How can a small helical protein cover a surface where greasy side chains lie among charged ones? It must shield methionine and leucine from water while finding partners for nearby arginines and aspartates. The Activator of Hsp90 ATPase homolog 1-like protein from Streptosporangiaceae poses this problem across a patch of strands and loops.

The target sequence is: MIGVSDCLSPHVAMPQRDHMRLVWREPYQGVTRLRVITWTCRCRATLYELCQTGGQAFIRRTLQLDGDRQVHETYRWPIQEAGDVWRALLSGEAR

The starting binder, 90 residues long, is: SNEELYKQFLKLFKRIKKEGKEKDFLKFLRKELEEKYGDDPKLIKKYIKAAKKALKIVNNDKKAIKKLKKEDYEIFMEYVPDFVLKLRSQ

Here is the predicted structure of the unmutated complex.
């Protein structure tokens, strides 16, 4: 049931009218060691993950429907700035 | 890119049309928009009208899709994938 809030992970809110637009790019393939810090609920078609590699972090976006999987990443920021972006993503202030 | 958005948009709306679920999608979309924009019924009507236009023109898609605003594509890409997922769970 879409929109039910008894999920254990957060849902992203609808983008606010004048939200900041993030840049979504193809995943970088040169790094294999990353840690997923937190993630949005799997009850939605699009999964967002806050990922850390070294002293930087980024957001990974995965959409999987009908056997198709589309993965995109943001640019990397220092960890604290990435956390601010994560909170903005969840609130709909950024998407 | 805009071209990637158009391709995703076409694929998902074509799925809704193939399943005959246009009215169900519009009802779903209105409910979701009312939860967020319930204080702005003109905006809700604008997006519903844009979604109806998109569903009508999906089969003649090259030029007509370019007439939809980027904001409309972005809103639809927030909800269309979840609706398509719901079709699978039924």
């Amino acid at each position: 049931m879409i929109g039910v809030s008894d999920c254990l992970s957060p849902h992203v809110a609808m983008p606010q009218r004048d939200h900041m637009r993030l840049v979504w790019r193809e995943p970088y393939q040169g790094v294999t060691r990353l840690r997923v810090i937190t993630w949005t609920c799997r009850c939605r078609a699009t999964l967002y993950e806050l990922c850390q590699t070294g002293g930087q972090a980024f957001i990974r976006r995965t959409l999987q429907l009908d056997g198709d999987r589309q993965v995109h990443e943001t640019y990397r920021w220092p960890i604290q700035e990435a956390g601010d972006v994560w909170r903005a993503l969840l609130s709909g202030e950024a998407r | 890119s805009n071209e990637e958005l158009y391709k995703q948009f076409l694929k998902l709306f074509k799925r809704i049309k193939k399943e005959g679920k246009e009215k169900d999608f519009l009802k779903f979309l209105r409910k979701e928009l009312e939860e967020k924009y319930g204080d702005d019924p003109k905006l809700i009507k604008k997006y519903i009208k844009a979604a109806k236009k998109a569903l009508k023109i999906v089969n003649n898609d090259k030029k007509a899709i370019k007439k939809l605003k980027k904001e409309d594509y972005e809103i639809f890409m927030e909800y269309v994938p979840d609706f398509v997922l719901k079709l699978r769970s039924q």

All structures and outcomes here are computed predictions, and none comes from an experiment. Each mutant carries swaps in the binder and is compared with the incumbent, the best design so far. Swaps are kept only when their mutant becomes the incumbent.

With Q8L and K67L, predicted binding is stronger, and this mutant becomes the incumbent. In helix 1, Gln8 rested against the target's Gln70; Leu8 instead meets the target's Leu63 and Asp68. Position 67 makes no lasting contact either way, so the new leucine pairing is the likelier cause, though the swaps are not tested separately.

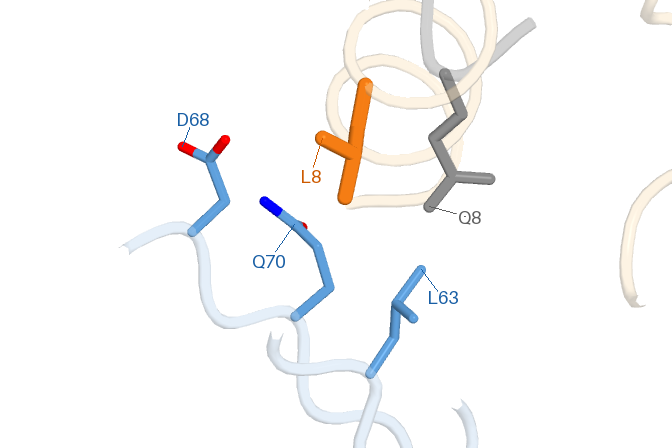
Q8L beside target Leu63, Asp68 and Gln70, with the old side chain gray, the new one orange and target residues blue. Throughout, dashed lines are the polar contacts of just the one model drawn; a bond that most other predictions lack is treated as absent in the text.

The mutant K11R, E74Y, D82E underperforms in silico. Arg11 preserves the salt bridge to target Asp68, and Glu82 keeps the hydrogen bond to the backbone of target Ala45. Tyr74 lies against target Arg21 but cannot pair with its charge as Glu74 did, which is one possible cost.

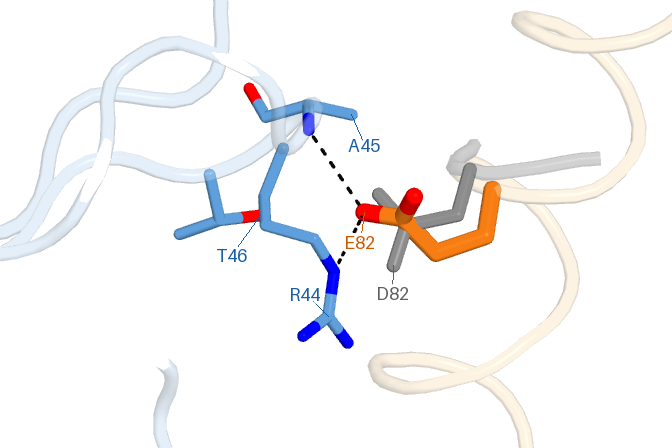
D82E beside target Arg44, Ala45 and Thr46.

Y37Q with E74R leaves predicted affinity about the same, so the incumbent stays. Gln37 still touches target Met14 but loses the backbone hydrogen bond to target Pro15, and Arg74 replaces a salt bridge with a like charge near target Arg21. A new hydrogen bond from binder Asn2 to target Arg61 may compensate, or the lost contacts may matter little.

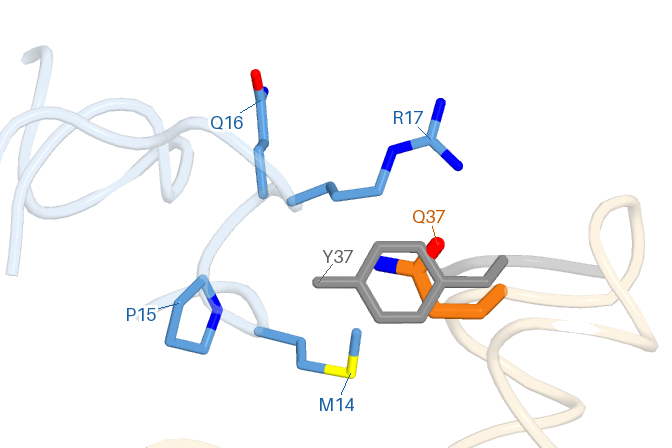
Y37Q beside the target loop from Met14 to Arg17.

Together, E4D, L33K and I75K are predicted to destabilize the complex greatly. No reliable bound arrangement emerges. Binder Leu33 and Ile75 both lay against target Met14, so surrounding that nonpolar side chain with two lysines is a plausible cause.

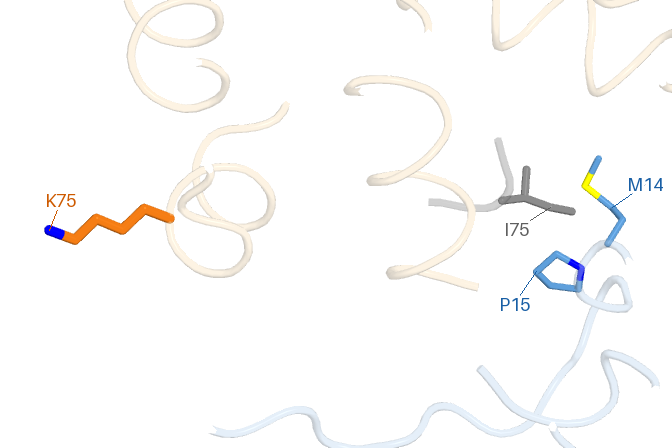
I75K laid onto the earlier design's pose, near target Met14 and Pro15.

E71D and S89N make little difference to predicted binding and are not kept. The shorter Asp71 still forms a salt bridge with target Arg21, suggesting that charge matters more than reach here. Asn89 merely grazes target Ile2.

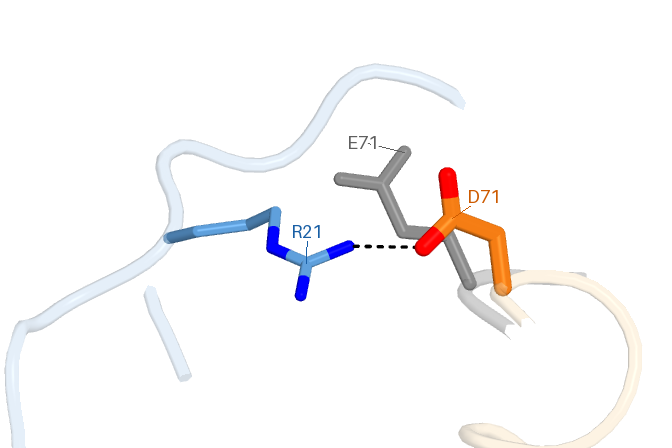
E71D beside target Arg21.

For K36W, P81L and D82K, predicted affinity decreases sharply, and the binder cannot be placed with confidence. Previously Lys36 touched target Met14 and Gln16, Pro81 met target Leu63, and Asp82 lay against target Arg44. Lys82 might repel that arginine, although either bulky swap could also contribute.

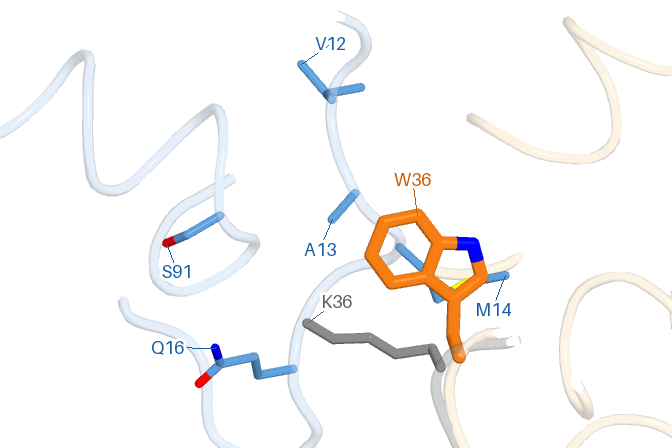
K36W laid onto the earlier design's pose, near target Val12, Ala13, Met14 and Gln16.

The pair L5V and L12M gives weaker predicted binding. Val5 still contacts target Gln70, while Met12 keeps target Leu65 and also reaches Leu63. Binder Asp72 even gains a salt bridge to target Arg21, so the contacts do not explain the decline.

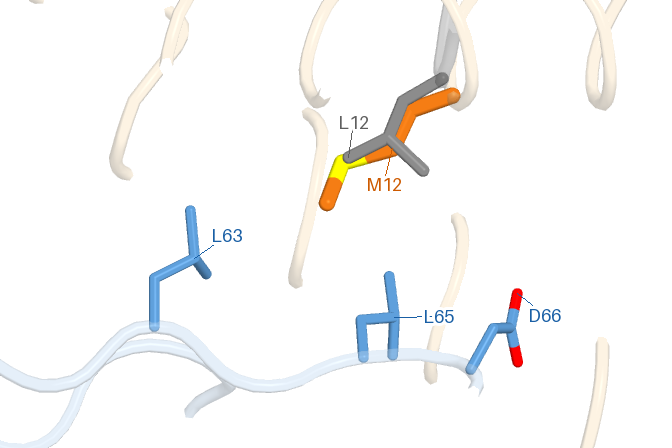
L12M beside target Leu63, Leu65 and Asp66.

A mutant carrying L12V, L43V and E71R underperforms badly in silico, with no dependable pose. Glu71 had formed a salt bridge with target Arg21, and reversing its charge probably brings repulsion. Shortening Leu12 may also uncover target Leu65.

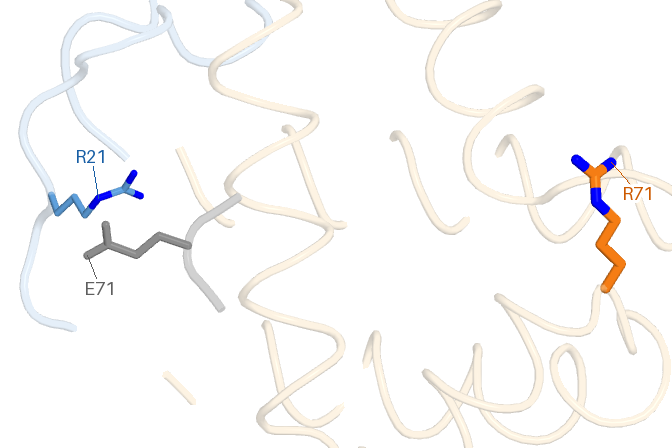
E71R laid onto the earlier design's pose, near target Arg21.

With E4K and K36Y, predicted affinity increases greatly, giving a new incumbent. In helix 2, Tyr36 lies against target Ala13 and Met14, where lysine met Met14 and Gln16; a ring plausibly covers this nonpolar stretch better. Lys4 only brushes target Gln70, as glutamate did, but removes a negative charge that sat near target Glu26 in the starting design. Either swap could be responsible.

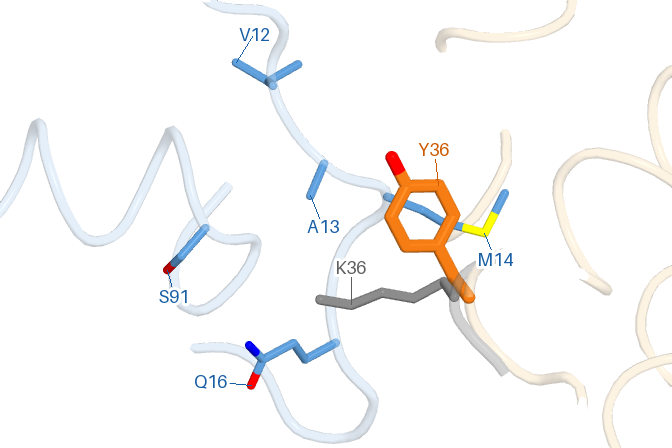
K36Y beside target Val12, Ala13, Met14 and Gln16.

Predicted binding is much weaker with E71M and V84L. Met71 gives up the salt bridge to target Arg21 and finds no stable partner, whereas Leu84 touches target Leu65 as valine did. The missing carboxylate is the likelier cause, even though binder Asp72 takes up a bridge to the same arginine.

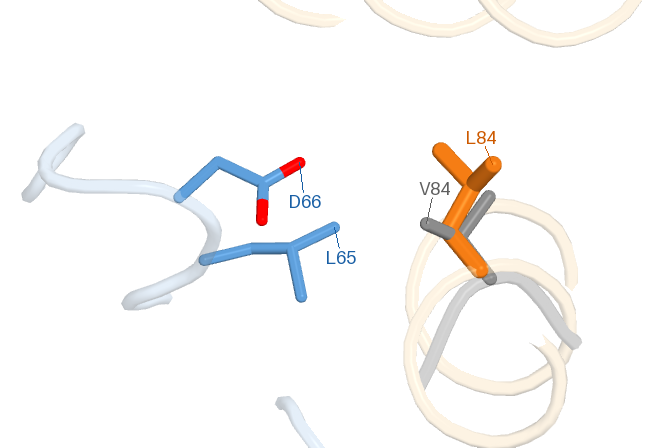
V84L beside target Leu65 and Asp66.

The swaps F9Y, L43E and I75V are predicted to stabilize the complex, and all three pass into the incumbent. Val75 keeps target Met14 but releases Pro15, while binder Tyr37 and Glu74 settle against target Arg17 and Arg21, respectively. The smaller valine may let that loop fit better. Tyr9 and Glu43 remain at the fringes of target Leu63 and Arg17, though the new acid could attract the arginine from a distance.

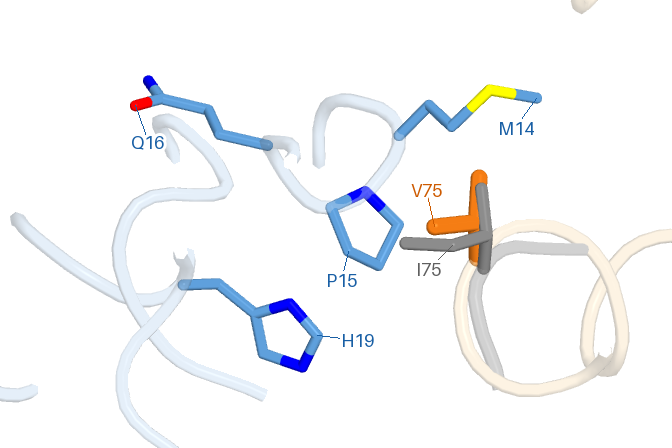
I75V beside target Met14, Pro15, Gln16 and His19.

Y79R combined with D82E decreases predicted affinity. Tyr79 lay against both Met14 and Arg44 of the target; Arg79 keeps the methionine but brings a like charge to the arginine. Glu82 adds a backbone hydrogen bond to target Thr46 yet loses the salt bridge to Arg44, and binder Glu78 loses its hydrogen bond to target Tyr48.

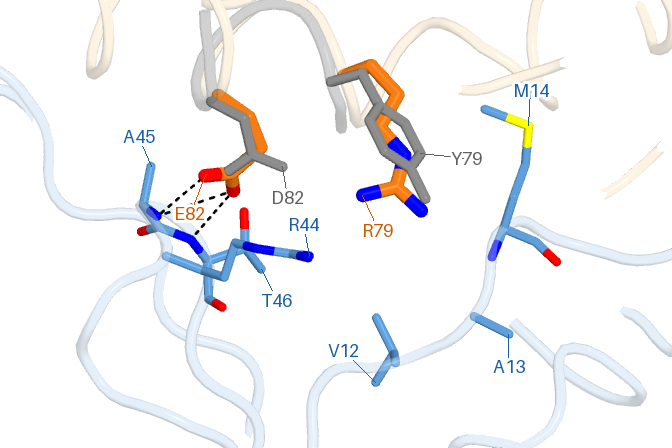
D82E and Y79R beside target Met14, Arg44, Ala45 and Thr46.

When L5I accompanies D82E, predicted binding is far weaker. Position 5 shifts from target Gln70 to Leu63. Glu82 retains the salt bridge this time, but binder Tyr79 and Pro81 part from target Arg44 and Ala45, respectively. The longer acid may nudge helix 5 out of place, though L5I could share the blame.

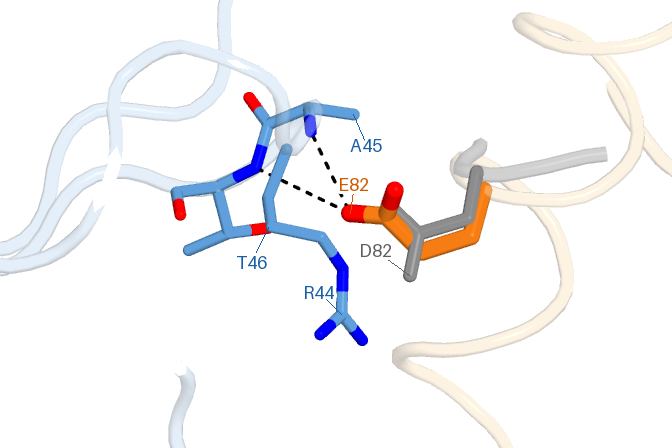
D82E with target Arg44, Ala45 and Thr46.

The mutant Y36N, V75Y, E78D is predicted to destabilize the complex severely. Asn36 loses target Ala13, and Tyr75 leaves target Met14 for Pro15, His19 and the backbone of Asp18. Asp78 holds the salt bridge to target Arg95 but no longer reaches Thr46 or Tyr48. Each swap thus surrenders a contact that may matter.

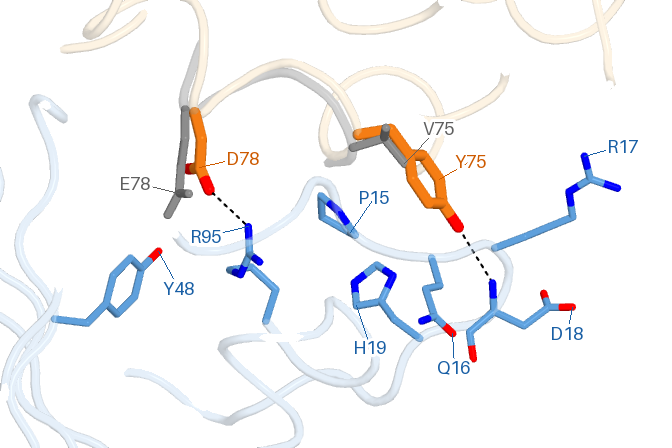
E78D and V75Y beside target Pro15, Asp18, His19, Tyr48 and Arg95.

N2R with V75Y underperforms by a wide margin in silico. Arg2 loses the hydrogen bond to target Arg61. Tyr75 again abandons target Met14, and binder Tyr37 again loses its bond to the backbone of target Arg17. The repetition suggests that a large ring at position 75 disturbs this loop.

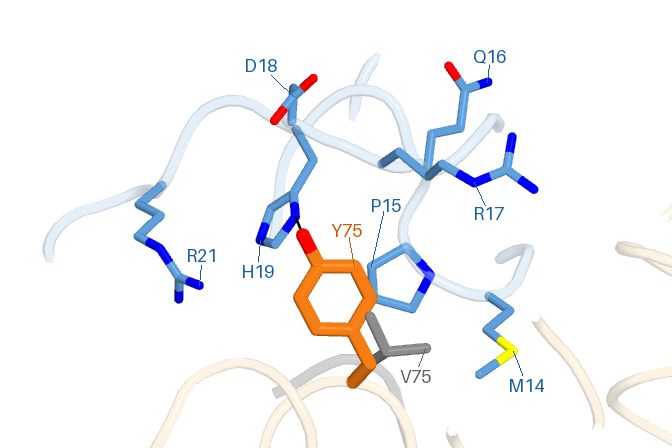
V75Y beside target Met14, Pro15, Arg17 and His19.

For K4R and V75I, predicted affinity decreases. Arg4 gains a salt bridge to target Glu26 and hydrogen bonds to Gln70, and Ile75 regains target Pro15. However, binder Tyr37, Glu74 and Tyr79 stop resting against their target arginines. The first two of those contacts arrived with Val75, which supports, without proving, a preference for valine.

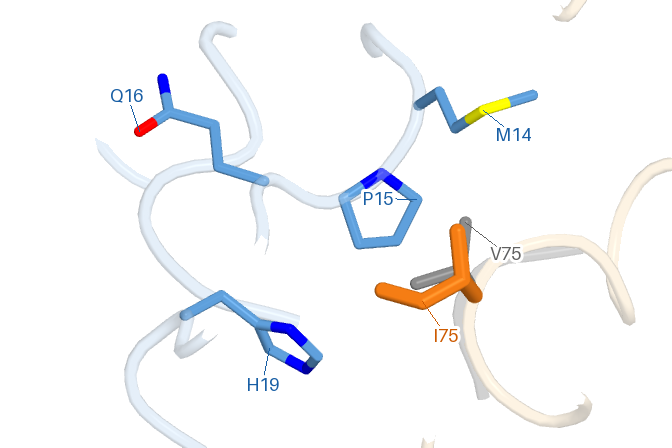
V75I beside target Met14, Pro15, Gln16 and His19.

L5Y, Y36N and I57K together weaken predicted binding. Tyr5 spreads across target Arg61, Gln70 and His72, perhaps crowding binder Ser1 and Asn2, whose hydrogen bonds there disappear. Asn36 again loses target Ala13, while position 57 makes no lasting contact.

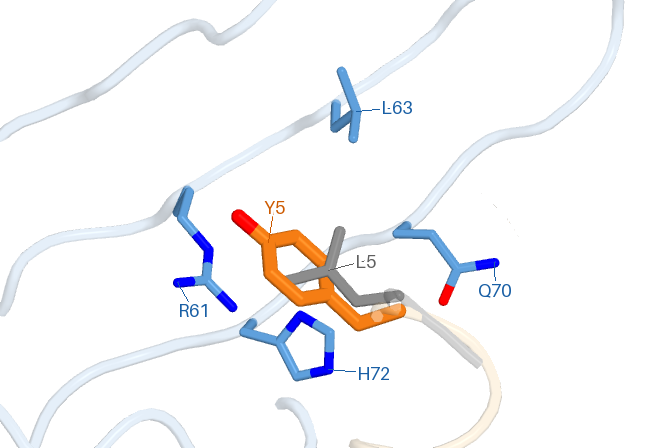
L5Y beside target Arg61, Leu63, Gln70 and His72.

With L5E and D82I, predicted affinity decreases steeply, and no trustworthy pose remains. An isoleucine side chain can supply neither the salt bridge to target Arg44 nor the hydrogen bond to the Ala45 backbone. Glu5 also puts a charge where leucine rested against target Gln70.

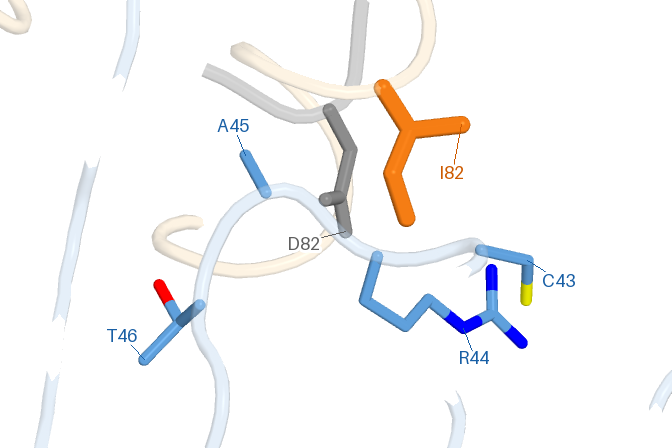
D82I laid onto the earlier design's pose, near target Cys43, Arg44, Ala45 and Thr46.

The best design carries E4K, Q8L, F9Y, K36Y, L43E, K67L and I75V. It far outperforms the start in silico, and its interface is modelled with confidence.

Its sequence is: SNEKLYKLYLKLFKRIKKEGKEKDFLKFLRKELEEYYGDDPKEIKKYIKAAKKALKIVNNDKKAIKLLKKEDYEVFMEYVPDFVLKLRSQ

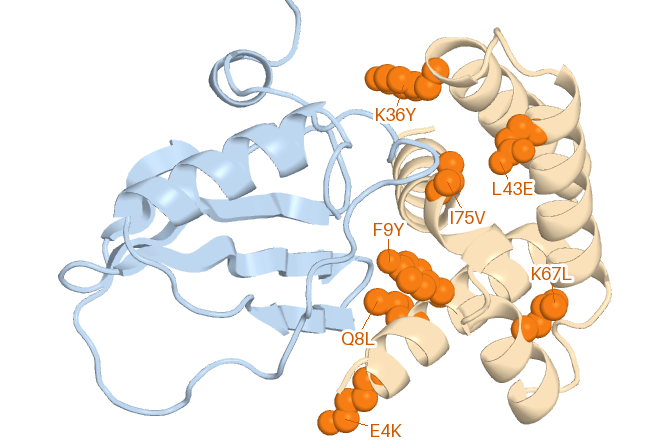
The whole final complex, with the target pale blue, the binder pale orange and side chains that differ from the start as orange spheres.

The predictions favor a binder that covers two nonpolar patches and answers the charges around them. Target Met14 is enclosed by binder Leu33, Tyr36, Tyr37, Tyr79 and a compact Val75. Target Leu63 and Leu65 are covered by binder Leu8, Leu12, Pro81, Val84 and Leu85, with leucine also preferred at nearby position 5. The target's arginines call for acids on the binder: one at 71 for Arg21, a long glutamate at 78 for Arg95 and Tyr48, a short aspartate at 82 for Arg44, and Asp40 for Arg17. The acid at 74 appears more dispensable. Binder Lys11, Arg15 and Arg88 pair with the target's Asp68 and Asp66.

Because the swaps come in groups, each preference is an inference. The predictions disfavor lysines at binder positions 33 and 75, a bulky ring at 75, loss of the acid at 71, and replacement of Asp82, even by glutamate. They also caution against gaining contacts at one side chain while its neighbors lose theirs.